# Refining a minibinder, mutation by mutation

The target is an extradiol ring-cleavage dioxygenase class III enzyme subunit B domain-containing protein from *Thermobifida*.

Target sequence, possibly a single domain: MITTAAVCPHPPLLLRELTGQQDAAAGLRDACRTVLGRVLRPPVEHVAVVGGAPAALGTRRPDLARGLPLSLRVAVRLLEEADWTGSVELHPVAEDAPVEECLRRGRELAAARRPTALLVAGDGSACRGPRAPGHLDARAHGFDGDLVDALREGDPARLAALDPETARELMVQGRAALQVLAGAAAERAAPPRPDVVYADDPYGVMYVVAEWRW

Starting binder: MTKEEKEDFLEAILEYMEMAIERFGEKFKKAESEEERKRLIEKLMERMAQYEEMIQEVLNAEDS

Co-folded model of the target and the binder:
């Protein structure tokens, strides 16, 4: 069963810092460390990592010889830095997966017998300012507000309600993975105890660090 | 930065570029006037210039 969940963003700066980004990276890294320290405690025996993968027809990409999407590579590094030595399963989900497929994948993870922590690698919109990768889009703050509120309230139905087309237009890399969390959490009889420890947009991309505990 | 770290940052930038180009292509097909098409091209070029700046910042980071 899923006993805890963590949401962490997946920007590469969590692996290394560029010159001039040190303060933003430190705060974000500390938040991820804090949440993983809480989520990976006994009786957790297993970690399931969920992260977005490029669409199945993404042959336009350069050679990504490392075999794993960036989201999963960042998440694995975070687990290593948290000194996790237990078992890990990696669950890539297509960024364009339909909501119902994401929810189904979540229900399958929730059927696990061992005490499992779910680690979700996901970013919010990339359109929160003129220097953002997607430039400023007036819808970004509202969309990200709904995303953060769903996590802060421990509300799987609000995560499931995130619109895939709007997420795509706002260059969100994490909608599908968050909706896998929604599907897993919906199988629990009680709502989780939520905590959002970080929500900020230092580069015009919304980064959220959160935990859900049952 | 190591070569592997630069590759990770470049991969992230390339993913944003692909998303931007795909969004542009969809809007371009739906455009109903030449003025709208020209505006879409101008916005795409501005976005590509921003990505180039990000790429140069990564490439100019000190090696380790």

All structures and binding effects described here are computer predictions, not laboratory measurements.

## Step 1: Y16M

Q: Y16, in the binder's first helix, rests against target A126, P133 and M171. What does Y16M do?

A: It is predicted to diminish binding sharply. The binder changes pose, and M16 finds no stable contact. A flexible methionine probably cannot replace the broad aromatic ring. The starting binder remains the parent sequence, on which new mutations are made.

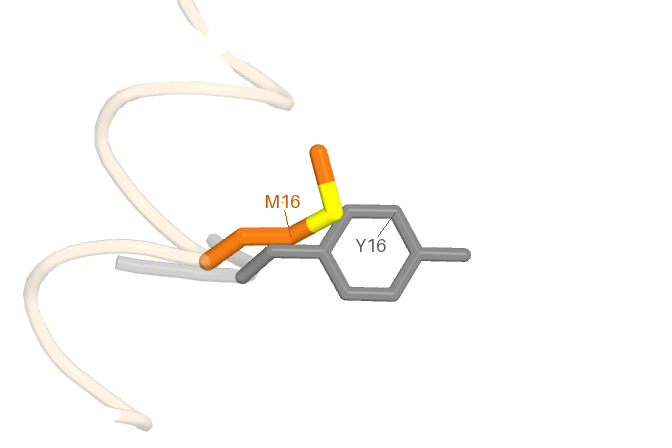
Y16M with the old binder overlaid on the new pose (old side chain gray, new orange); target residues, blue in close-ups, are too distant to appear. Here and below, any dashes link polar atoms that lie close in one sampled model; the text goes by what most predictions agree on, which may be fewer bonds.

## Step 2: Y16M and R23D

Q: Further along helix 1, R23 touches target E169 and M171 and hydrogen-bonds to the E169 backbone. What if R23D accompanies Y16M?

A: The pair is expected to hurt and is dropped. The pose shifts, leaving neither new residue steadily engaged. Aspartate may be too short and repelled by target E169, though its effect is not isolated.

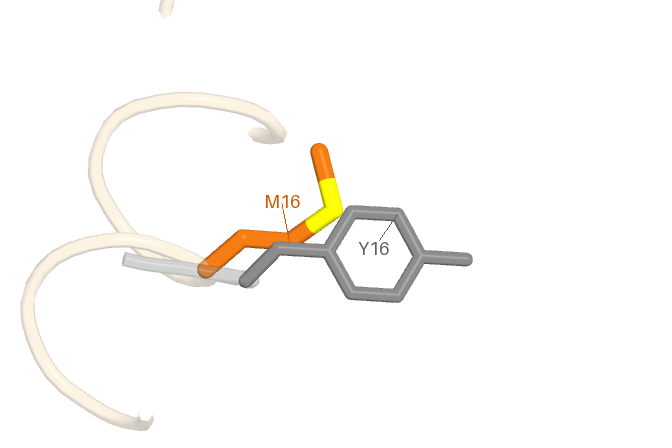
Y16M with the old binder overlaid on the new pose and no target residue in range.

## Step 3: E4P

Q: E4, near the start of binder helix 1, grazes target R66. How does E4P fare?

A: Predicted binding hardly changes, and E4 stays. P4 has no lasting contact, while binder D8, A61 and E62 gain contacts with target L15, L18 and T19, respectively. A helix's first turn often tolerates proline, which may apply here.

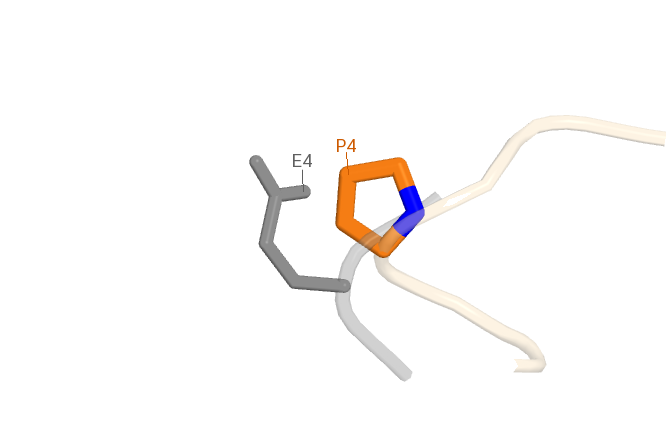
E4P, with no target residue near enough to draw.

## Step 4: F9A

Q: F9, in binder helix 1, nestles against target P12, L13 and L18. What follows from F9A?

A: It is expected to hurt badly, so F9 stays. The binder can no longer be placed reliably on the target. Alanine is probably too small to cover this hydrophobic patch.

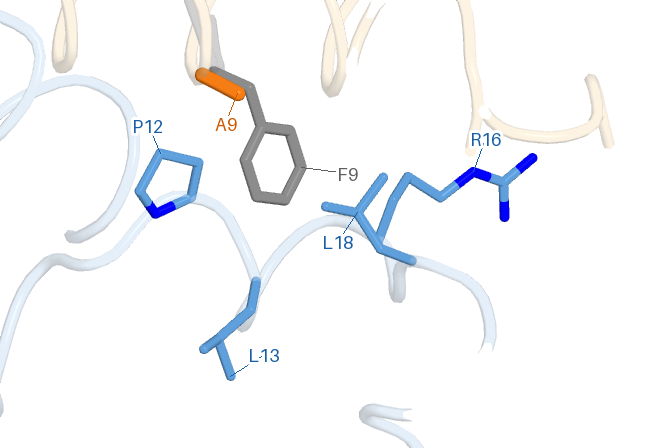
F9A overlaid on the earlier pose, beside target P12, L13, R16 and L18.

## Step 5: E5L and Q50F

Q: Binder E5, in helix 1, lies against target R16 and forms a salt bridge with it. Q50, in helix 2, brushes target P130, R131 and A132. What do E5L and Q50F do?

A: Together they are predicted to boost binding, and both enter the parent sequence. L5 meets target P12 and L15, while F50 leans on target R131 and A132. Added nonpolar contact is the likely reason, but neither mutation can be credited alone.

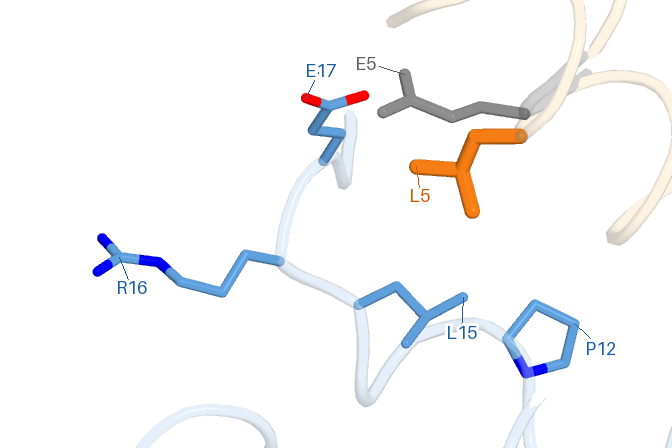
E5L beside target P12, L15, R16 and E17.

## Step 6: E15N

Q: E15, in binder helix 1, hydrogen-bonds to target Q173. What does E15N change?

A: The predicted effect is neutral, and E15 remains. The shorter N15 only skims target P54 and Q173, suggesting that the hydrogen bond is dispensable.

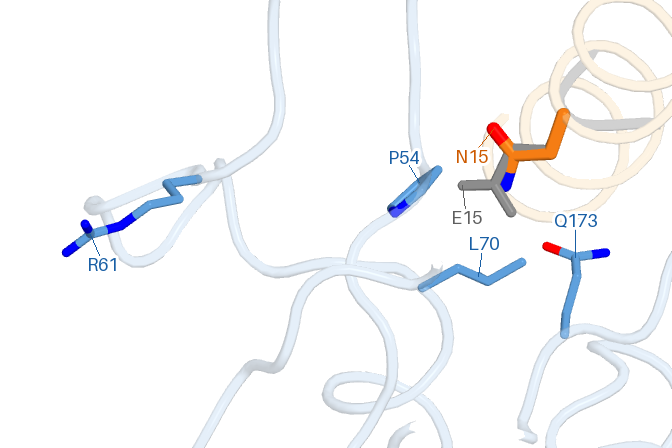
E15N beside target P54, R61, L70 and Q173.

## Step 7: L5K

Q: Binder L5 sits against target P12 and L15. What happens with L5K?

A: It is predicted to diminish binding, so leucine stays. K5 forms a salt bridge with target E17, but binder D8 loses contact with target P12. The charge pair apparently fails to repay the lost hydrophobic packing.

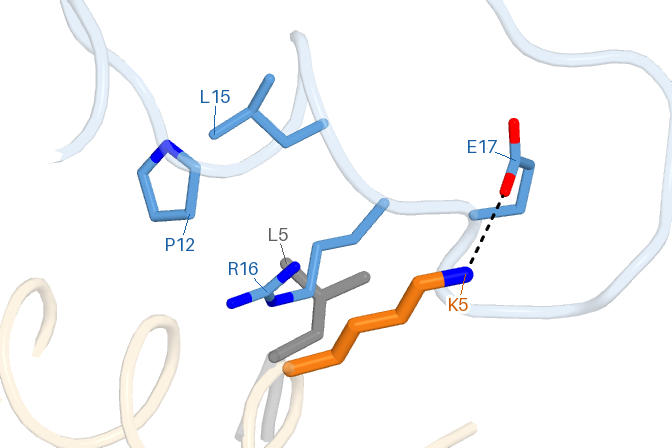
L5K beside target P12, L15, R16 and E17.

## Step 8: A12V

Q: A12, in binder helix 1, touches target P12. How does A12V fare?

A: Valine is expected to hurt and is not kept. It still touches target P12, but target L15 now meets binder D8 instead of L5. The branched side chain may nudge the helix aside, and valine also favors helices less than alanine does.

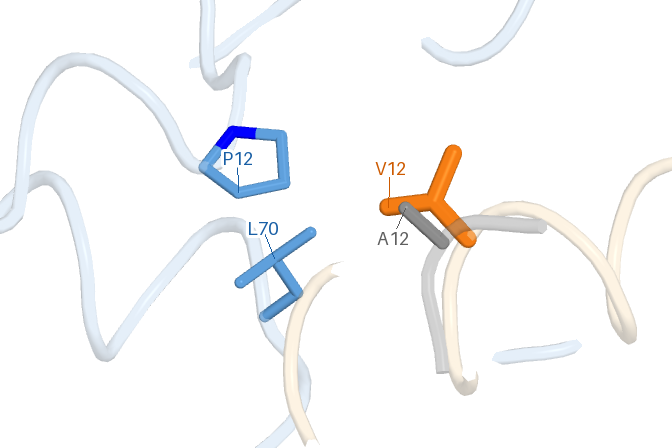
A12V beside target P12 and L70.

## Step 9: E7L and L10F

Q: In the parent sequence, neither E7 nor L10 of helix 1 consistently touches the target. What do E7L and L10F bring?

A: Predicted binding stays level, and neither is adopted. L7 just reaches target R66 and F10 remains unengaged, so they probably bury little extra surface.

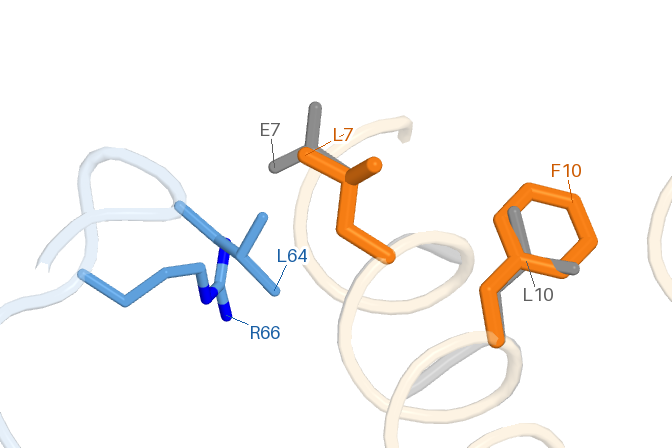
E7L and L10F near target L64 and R66.

## Step 10: E62P

Q: E62, in the binder's C-terminal loop, has no regular target partner. What does E62P do?

A: Little difference is expected, and E62 stays. Proline also lacks a partner, suggesting that this position contributes little.

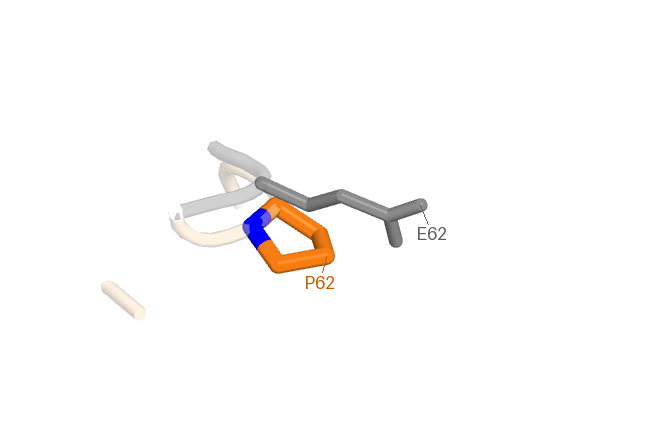
E62P, with no target residue in range.

## Step 11: Y16M and R23Y

Q: Binder Y16 contacts target A126, P133 and M171, and binder R23 engages target E169 and M171. What about Y16M with R23Y?

A: The pair is predicted to diminish binding severely and is discarded. No dependable pose emerges, so new contacts cannot be assigned. Losing the ring at position 16 could suffice, leaving the role of R23Y unclear.

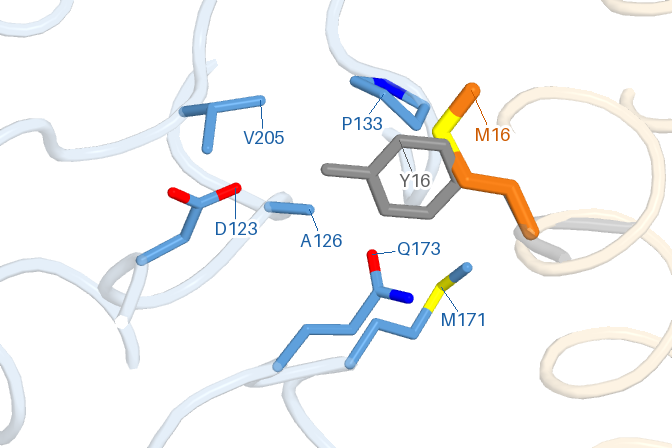
Y16M overlaid on the earlier pose, among target D123, A126, P133, M171, Q173 and V205.

## Step 12: L10F

Q: Binder L10 makes no sustained target contact. What does L10F do alone?

A: It is expected to be neutral and is left out. F10 gains no firm contact either, so the larger ring seems to add nothing.

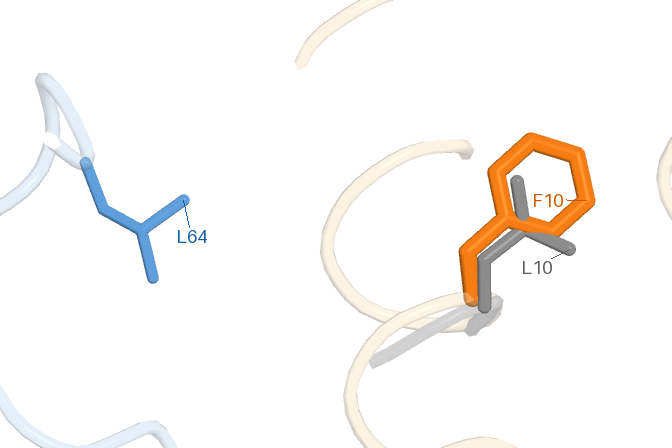
L10F near target L64.

## Step 13: T2N and Y16M

Q: T2, in the binder's opening loop, has no stable contact, while Y16 meets target A126, P133 and M171. How do T2N and Y16M combine?

A: They are expected to hurt greatly, and neither is kept. N2 remains unengaged, and M16 retains only target P133. Binder R23, R47 and F50 each lose an interaction, with target E169, P133 and R131 respectively. Every variant containing Y16M has fared worse, suggesting that tyrosine helps seat both helices.

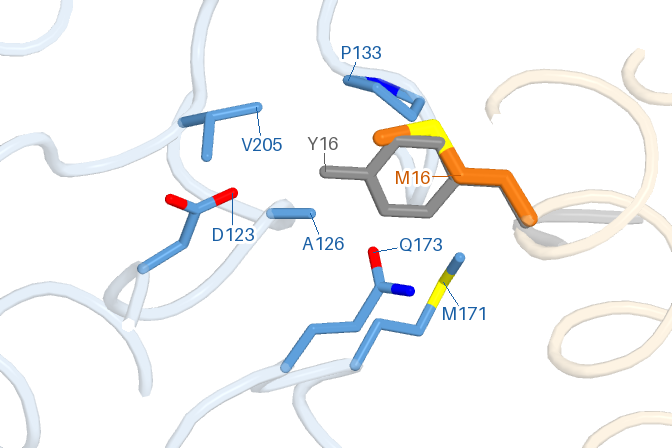
Y16M among target D123, A126, P133, M171, Q173 and V205.

## Step 14: E26R

Q: E26, in binder helix 1, forms a salt bridge with target R168 and lies near the target's negative E165. What does E26R do?

A: The charge reversal is expected to help and joins the parent sequence. R26 forms a salt bridge with target E169 and lies against R168 despite their shared positive charge. These contacts, plus relief from repulsion by E165, probably outweigh the lost bridge.

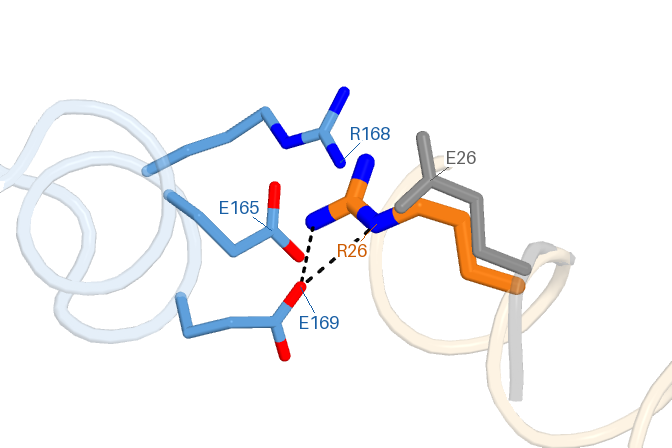
E26R beside target E165, R168 and E169.

## Step 15: R23K and K27R

Q: Binder R23 hydrogen-bonds to the backbones of target G134 and E169 and touches E169 and M171. K27, one turn along, grazes target E169. What do R23K and K27R change?

A: Predicted binding is much the same, so the parent sequence stands. K23 keeps the E169 backbone bond and pairs with target D137. R27 pairs with target E169 but approaches the target's positive R139. Gains and losses may cancel.

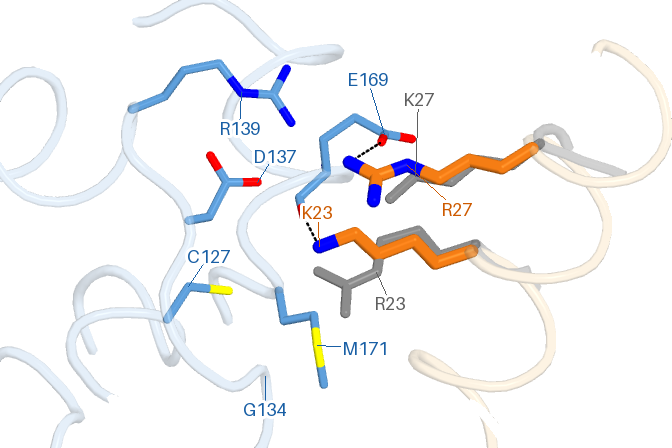
R23K and K27R among target C127, G134, D137, R139, E169 and M171.

## Step 16: Y51V

Q: Y51, in binder helix 2, rests on target P133 and hydrogen-bonds to its backbone. What follows from Y51V?

A: It is predicted to diminish binding, and Y51 stays. V51 has no stable contact, although binder M1 gains one with target R16. Valine's shorter reach and missing hydroxyl probably explain the loss.

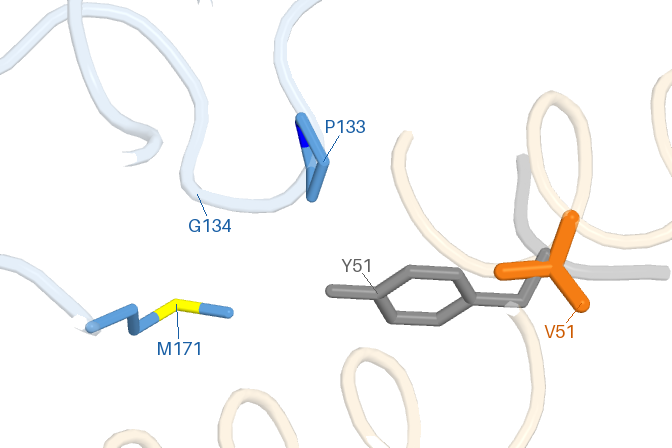
Y51V beside target P133, G134 and M171.

## The resulting design

The best design carries E5L, E26R and Q50F. It has a confidently modelled interface and is predicted to bind far better than the starting binder.

Final binder: MTKELKEDFLEAILEYMEMAIERFGRKFKKAESEEERKRLIEKLMERMAFYEEMIQEVLNAEDS

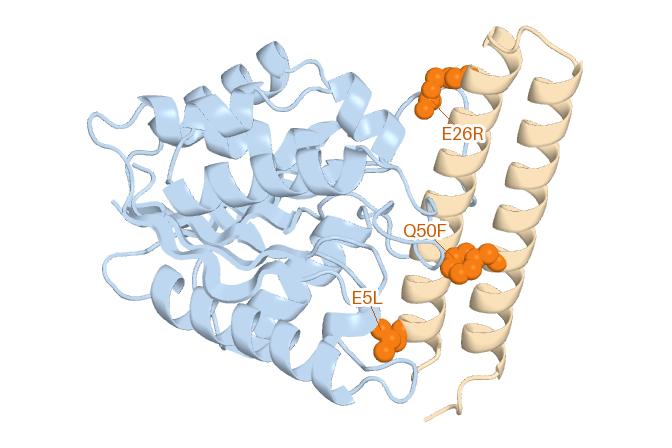
The final complex, with the target pale blue, the binder pale orange and mutated side chains as orange spheres.

## What this target wants

The predictions favor aromatic anchors on the binder: F9 against target P12, L13 and L18, Y16 against target A126, P133 and M171, and Y51 on target P133. They also favor a small alanine at binder position 12, and hydrophobic L5 together with F50.

Near target E169, arginine is preferred to glutamate at binder position 26, and a long, positive side chain appears to suit position 23. The mutations tried at binder positions 4, 7, 10, 15 and 62 make little predicted difference.

The predictions argue against replacing the aromatic anchors with smaller side chains, putting valine at position 12, or trading L5 for lysine, even when that creates a salt bridge.